# Nanobody replacements against a Bacillus DUF7660 protein

Target, a DUF7660 domain-containing protein from Bacillus: MDVYELISDVDSKEKLLEFLFHLQKDFKENQDEWENITLEDYLESMEAWVNDCEGSYQNRGEEMPKNISWGFIAQVLLAAAHYE

Starting nanobody, numbered sequentially like the target: QVQLVESGGGLVQAGGSLRLSCAASGNILSLYAMGWYRQTPGSQRELVATIFLIDGIPAGNTNYVDSVKGRFTISGDNAKNTVYLQMSSLKPEDTAVYYCNLEQIIRGTGELISYWGQGTQVTVSS

The predicted pose of the binder on its target:
Amino acid sequence: MDVYELISDVDSKEKLLEFLFHLQKDFKENQDEWENITLEDYLESMEAWVNDCEGSYQNRGEEMPKNISWGFIAQVLLAAAHYE
Amino acid sequence: QVQLVESGGGLVQAGGSLRLSCAASGNILSLYAMGWYRQTPGSQRELVATIFLIDGIPAGNTNYVDSVKGRFTISGDNAKNTVYLQMSSLKPEDTAVYYCNLEQIIRGTGELISYWGQGTQVTVSS
């Protein structure tokens, strides 16, 4: 089970904790697949994704969530590793 | 800079199935979405299904237009940058040109950049 298999099912605290465990594992084992590997780059990417992500929802015919879900938290954390 | 190649369209009888494929190549960013849209003459393109990807691996929600829910499934495989649309229980109203789409958000501006394939014809006879 890896972070990419888990991301679509993060709908609870328990699922987010499982996701976070595997995210840390992914950083350690597959760091060369990450675009943003320093804390500074990761945090900057996270800010950029949160700023920019509404467009992704609108293009898919979805609304930006008014309330933050467990899944949205997981999405931000995974996107921050890769957003370029 | 991004090229999309669709395949799998054709003529099929109502109730039948088809599987569309879309292979993406070029300078693709790590985070992107792919999807299928369809269009009949005189109409705007309609969203059919979308899937979110990281480095070619499905990594998020799938979305479908209501008229295809339960009949169509969008997926990607572990082969990078390829997505599929499995179409089942096809109806004459599914007849259209199906276009593959890839979209990326430009960091800094939040602007969406979309790429489109040439389209593949799906014709469902009654």
């Amino acid at each position: 089970m890896d972070v990419y298999e888990l991301i679509s099912d993060v709908d609870s605290k328990e699922k987010l904790l499982e996701f976070l465990f595997h995210l840390q594992k992914d950083f350690k084992e597959n760091q060369d697949e990450w675009e943003n590997i320093t804390l500074e780059d990761y945090l900057e990417s996270m800010e950029a994704w949160v700023n920019d992500c509404e467009g992704s929802y609108q293009n898919r015919g979805e609304e930006m969530p008014k309330n933050i879900s467990w899944g949205f938290i997981a999405q931000v954390l995974l996107a921050a590793a890769h957003y370029e | 800079q991004v090229q999309l190649v669709e395949s799998g369209g054709g003529l099929v009888q109502a109730g039948g199935s088809l599987r569309l494929s879309c292979a993406a190549s070029g300078n693709i960013l790590s985070l992107y979405a792919m999807g299928w849209y369809r269009q009949t003459p005189g109409s705007q393109r309609e969203l059919v299904a979308t899937i979110f990807l990281i480095d070619g691996i499905p990594a998020g929600n799938t979305n479908y237009v209501d008229s295809v829910k339960g009949r169509f499934t969008i997926s990607g495989d572990n082969a990078k940058n390829t997505v599929y649309l499995q179409m089942s229980s096809l109806k004459p109203e599914d007849t259209a040109v199906y276009y593959c789409n890839l979209e990326q958000i430009i960091r800094g501006t939040g602007e969406l950049i979309s790429y489109w394939g040439q389209g593949t014809q799906v014709t469902v006879s009654s």

All structures and binding changes described here were computed, not measured in the lab.

## Leu31→Ala

The binder's Leu31, in CDR1, lay against the target's Trp49, Ala79, His82 and Tyr83. The model indicated that Leu31→Ala weakened the interface, so the starting design remained the incumbent. The mutant could not be placed reliably, probably because a lone methyl group left this largely aromatic pocket underfilled.

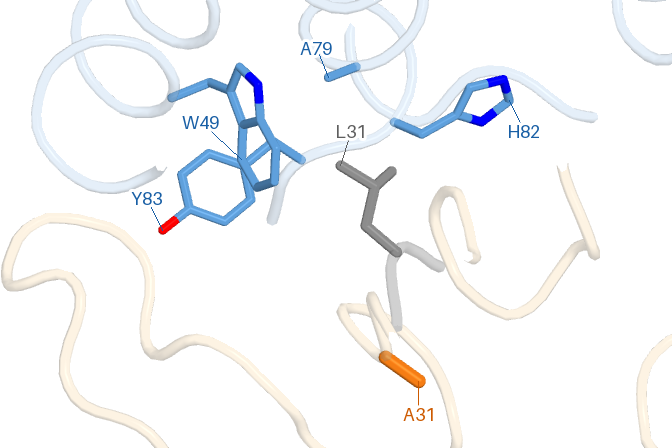
Leu31→Ala beside target Trp49, Ala79, His82 and Tyr83, with the old side chain gray, the new one orange and target residues blue. Here and below, any dashes link polar atoms that lie close in one sampled model; the description keeps to bonds found in a majority of the models.

## Ser30→Arg

Ser30, also in CDR1, hydrogen-bonded to the target's Glu84 through both side chain and backbone. With the incumbent as the baseline, Ser30→Arg left predicted affinity about the same and was not adopted. Arginine kept the backbone bond, rested against Glu84 and bonded to the backbone of target Glu33. These contacts apparently just offset the lost serine hydroxyl.

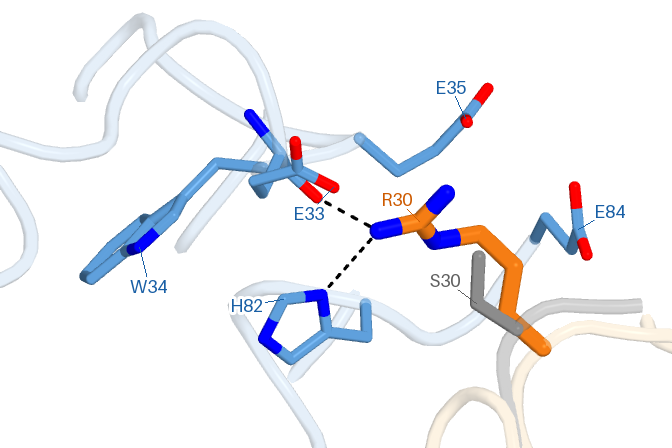
Ser30→Arg with target Glu33, Trp34, Glu35, His82 and Glu84.

## Leu29→Asn

Leu29 in CDR1 leaned on the target's Glu84. Leu29→Asn improved predicted binding, and this mutant became the incumbent. Asparagine touched the same residue, while new hydrogen bonds joined binder Ser30 to target Glu35 and the backbone of binder Gly108 to target Asn51. A polar amide may suit this acidic neighbor better than leucine does.

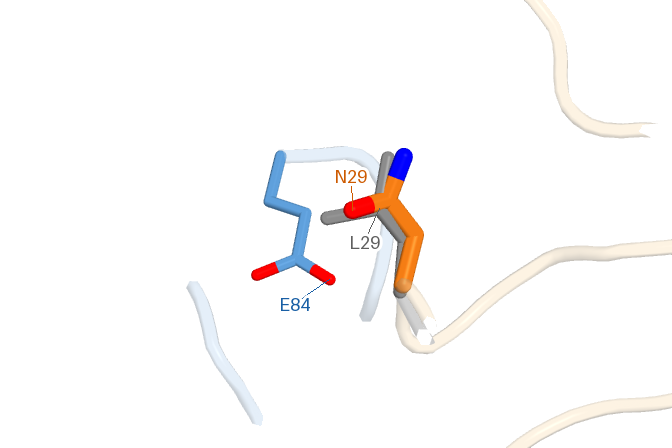
Leu29→Asn next to target Glu84.

## Gly110→Gln

Gly110, in CDR3, only grazed the target's Asp52 and Gly55. According to the model, Gly110→Gln greatly weakened the interface, and it was discarded. No dependable binding arrangement emerged. Glycine permits backbone angles that other residues resist, so the loop may have needed that freedom, or lacked room for a side chain.

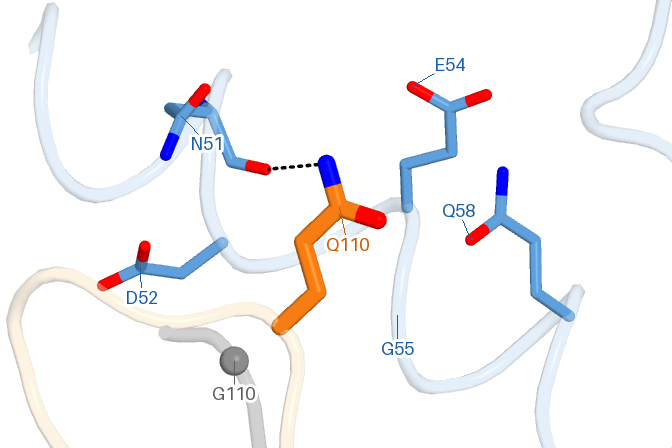
Gly110→Gln with target Asn51, Asp52, Glu54, Gly55 and Gln58.

## Thr50→Tyr

Thr50, in CDR2, made only marginal contact with the target's Asn59 and Arg60. Relative to the incumbent, Thr50→Tyr raised predicted affinity and was carried forward. Tyrosine lay against target Arg60 and hydrogen-bonded to both it and Ser56, its long ring probably carrying the hydroxyl across a gap that threonine could not span.

Other contacts shifted too. Binder Glu103 gained a hydrogen bond to target Ser56, and binder Arg107 gained one to target Asn36 while leaving Ala48. Binder Ser30 traded its bond to target Glu35 for simple contact and no longer rested on His82.

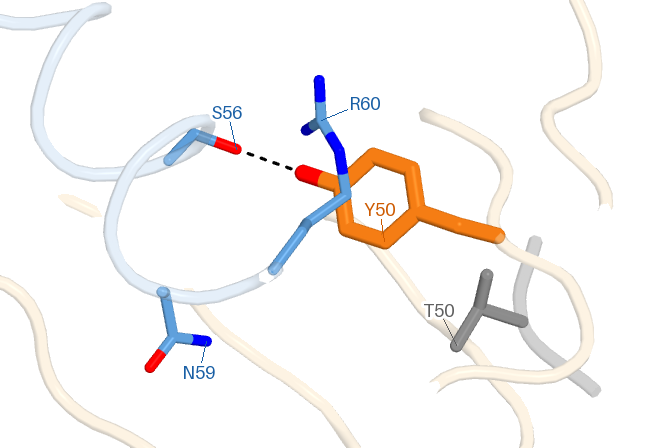
Thr50→Tyr with target Ser56, Asn59 and Arg60.

## Ile106→Thr

Ile106 in CDR3 brushed the target's Asp52, Tyr83 and Glu84. Ile106→Thr weakened predicted binding, so the incumbent stood. The nanobody settled in a different orientation, with threonine making no consistent target contact. Such light original contacts do not explain the loss, though isoleucine may have supported the loop's shape.

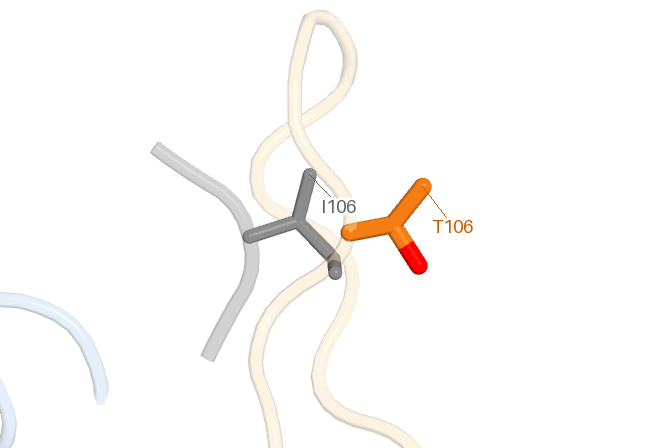
Ile106→Thr, with no target residue near enough to be drawn.

## Arg107→Lys

Arg107 in CDR3 rested on the target's Ser45, Tyr83 and Glu84, and hydrogen-bonded to Asn36 and the backbones of Tyr83 and Glu84. In the model, Arg107→Lys strengthened the interface, giving a new incumbent. Lysine preserved those interactions, added a hydrogen bond to target Ser45 and restored contact with Ala48. Its compact amino group probably fitted better than arginine's broad, flat tip while supplying the same charge.

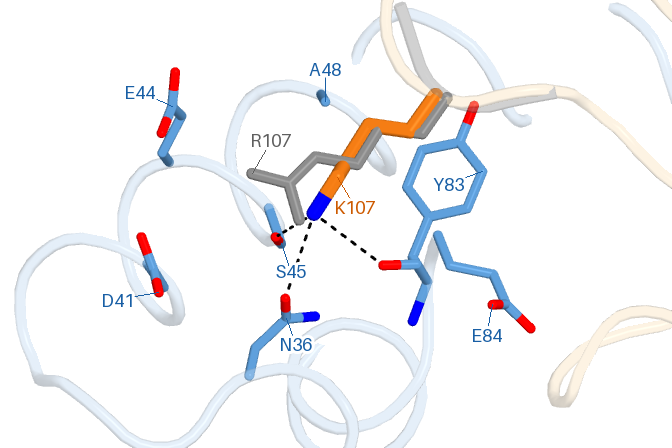
Arg107→Lys among target Asn36, Ser45, Ala48, Tyr83 and Glu84.

## Leu31→Val

The binder's Leu31 still occupied the pocket formed by target Trp49, Ala79, His82 and Tyr83. Against the incumbent, Leu31→Val sharply lowered predicted affinity and was rejected.

Valine touched the same residues, but the surrounding interface rearranged. Binder Phe52 picked up target Ser56 and Tyr57, and binder Ile54 exchanged target Tyr4 for Ala79. Binder Ser30 lost a hydrogen bond to target His82, and binder Ile105 left target Asp52. The shorter side chain, branched close to the backbone, may have reached the pocket only by pulling its neighbors out of place.

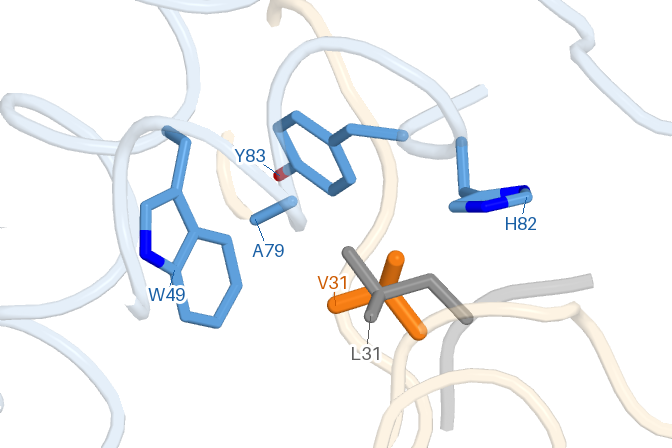
Leu31→Val with target Trp49, Ala79, His82 and Tyr83.

## Tyr50→Ile

The binder's Tyr50 hydrogen-bonded to target Ser56 and Arg60 and lay along the arginine. Tyr50→Ile severely weakened predicted binding, and tyrosine was retained. The model found no convincing placement for this mutant. Isoleucine has neither tyrosine's reach nor a hydrogen-bonding side chain, which likely made it a poor match for these polar partners.

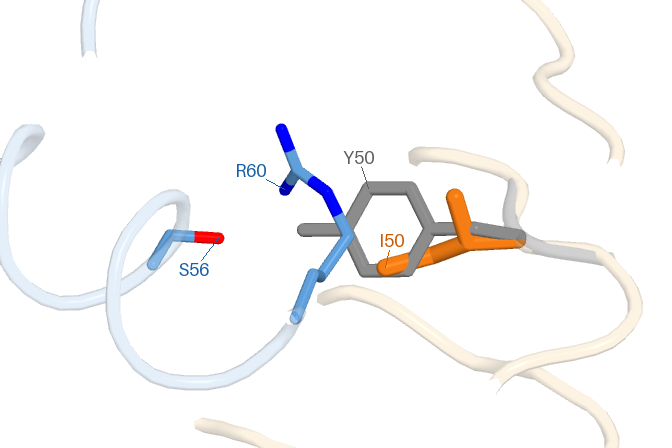
Tyr50→Ile near target Ser56 and Arg60.

## Ile54→Arg

Ile54, in CDR2, nestled against the target's Tyr4, Leu78 and His82. The model suggested that Ile54→Arg weakened the interface, and it was dropped. The nanobody docked differently, with arginine touching target Leu17 and forming a salt bridge to Glu14, but also approaching the like-charged Lys13. The original, mostly hydrophobic patch probably disfavored a charge, and the new salt bridge did not appear to compensate.

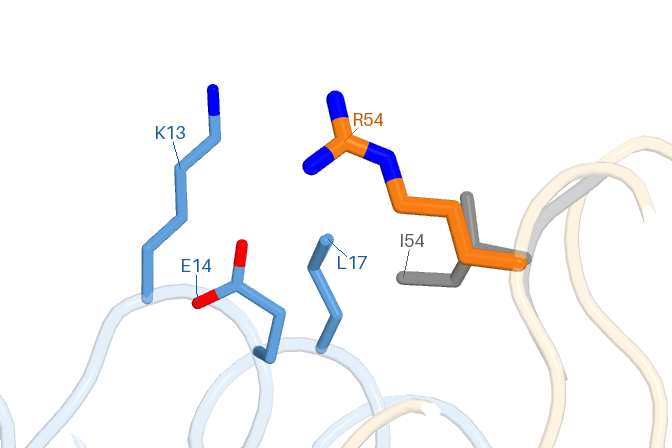
Ile54→Arg with target Lys13, Glu14 and Leu17.

## Ile57→Val

Ile57 in CDR2 sat against the target's Tyr4. Compared with the incumbent, Ile57→Val greatly lowered predicted affinity and was not kept. Valine had no persistent target contact, and the hydrogen bonds from binder Ser30 to target His82 and from binder Tyr50 to target Ser56 disappeared. Although only one carbon shorter, valine seemed unable to reach Tyr4, which may have loosened the wider interface.

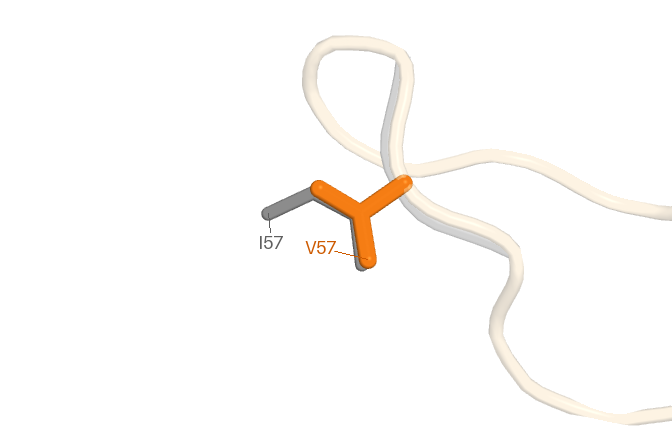
Ile57→Val, with no target residue close enough to appear.

## Gly110→Tyr

In the incumbent, the binder's Gly110 lay at the edge of contact with target Asp52 and Tyr83. Gly110→Tyr weakened predicted binding and was set aside. The nanobody took up another orientation, in which the backbone of Tyr110 hydrogen-bonded to target Lys28. Together with the glutamine mutant, this suggested that the original arrangement needed glycine's small size or flexibility.

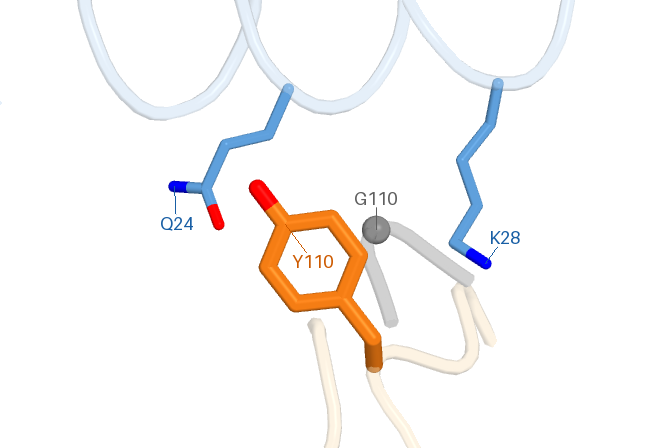
Gly110→Tyr with target Gln24 and Lys28.

## Leu31→Tyr

The binder's Leu31 was cradled by target Trp49, Ala79, His82 and Tyr83. By the model's estimate, Leu31→Tyr left the interface much weaker, so leucine stayed. Tyrosine gained a hydrogen bond to target Gln75 but lost Tyr83. Binder Ser30, Tyr50 and Ile57 also lost their respective links to target His82, Ser56 and Tyr4. With smaller and larger residues both faring worse, the pocket appeared to select for leucine's size and shape.

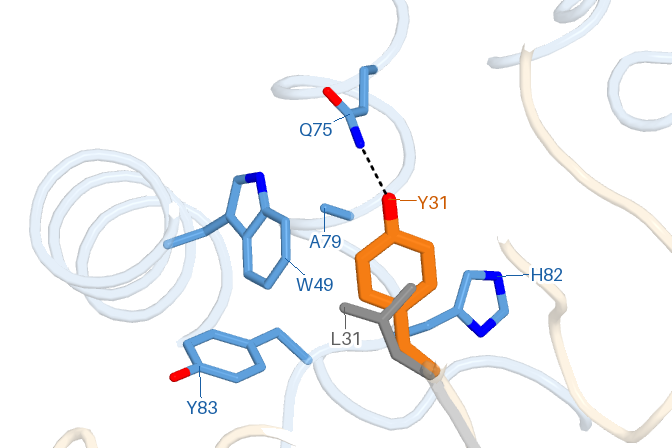
Leu31→Tyr with target Trp49, Gln75, Ala79, His82 and Tyr83.

## Tyr50→Gln

The binder's Tyr50 bridged target Ser56 and Arg60. Taking the incumbent as the baseline, Tyr50→Gln lowered predicted affinity and was not adopted. Glutamine still touched and hydrogen-bonded to target Arg60 but missed Ser56, and binder Asn63 lost a bond to target Glu62. The drop was smaller than with isoleucine, plausibly because the amide did part of tyrosine's job.

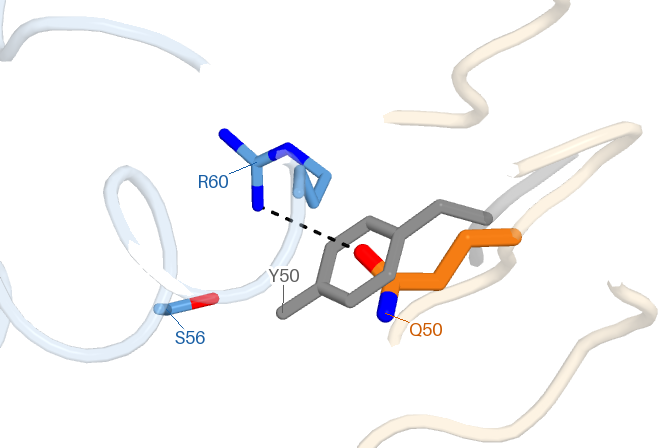
Tyr50→Gln beside target Ser56 and Arg60.

## Ile57→Thr

The binder's Ile57 had the target's Tyr4 as its partner. Ile57→Thr weakened predicted binding, leaving the incumbent in place. The nanobody shifted to a different arrangement, and threonine held no lasting target contact. Like valine, threonine keeps isoleucine's branch but is shorter, again pointing to a need for nonpolar reach.

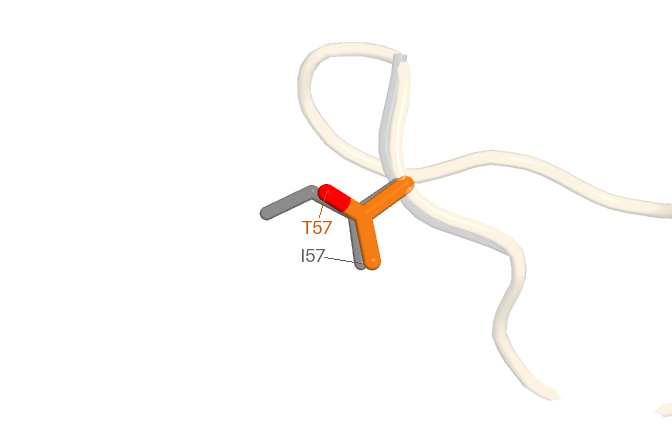
Ile57→Thr, with no target residue within drawing range.

## Ser114→Asp

Ser114, in CDR3, only skimmed the target's Asn59. The model indicated that Ser114→Asp strengthened the interface, and this mutant became the incumbent. Aspartate hydrogen-bonded to target Asn59, while binder Ala59 gained contact with target Tyr4 and binder Ile105 with target Ser56. A carboxylate extends farther than serine's hydroxyl and readily accepts a hydrogen bond from an amide, which probably turned a near miss into a useful contact.

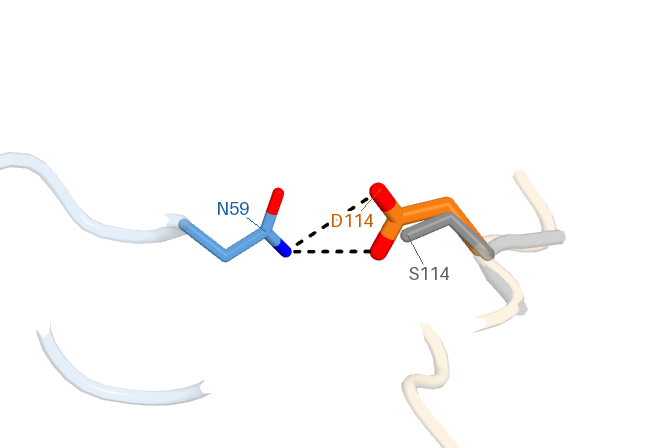
Ser114→Asp next to target Asn59.

## The resulting design

The best design combined Leu29→Asn, Thr50→Tyr, Arg107→Lys and Ser114→Asp. It was predicted to bind far better than the starting nanobody, with a confidently modelled interface.

Final sequence: QVQLVESGGGLVQAGGSLRLSCAASGNINSLYAMGWYRQTPGSQRELVAYIFLIDGIPAGNTNYVDSVKGRFTISGDNAKNTVYLQMSSLKPEDTAVYYCNLEQIIKGTGELIDYWGQGTQVTVSS

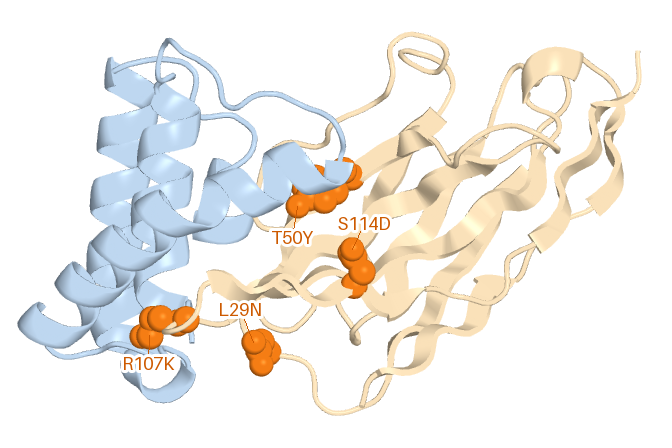
The whole final complex, with the target pale blue, the binder pale orange and side chains that differ from the start as orange spheres.

## What this target wants from a binder

The predictions favored closely fitted nonpolar side chains on the target's helices: binder Leu31 in the pocket of target Trp49, Ala79, His82 and Tyr83, and binder Ile54 and Ile57 against target Tyr4. Binder Phe52 and Ile105 also covered target Trp49, although neither was varied.

Around that core, they favored polar groups with the right reach: binder Tyr50 for target Ser56 and Arg60, binder Asp114 for target Asn59, and binder Lys107 for target Asn36, Ser45 and the Tyr83–Glu84 backbone. Beside target Glu84, asparagine was preferred to leucine at binder position 29, while position 30 accepted serine or arginine.

On the binder, the predictions argued against resizing Leu31, shortening Ile57, putting arginine at position 54 or giving up Tyr50. They also disfavored threonine at 106 and bulky side chains at 110, even though the original residues there scarcely touched the target.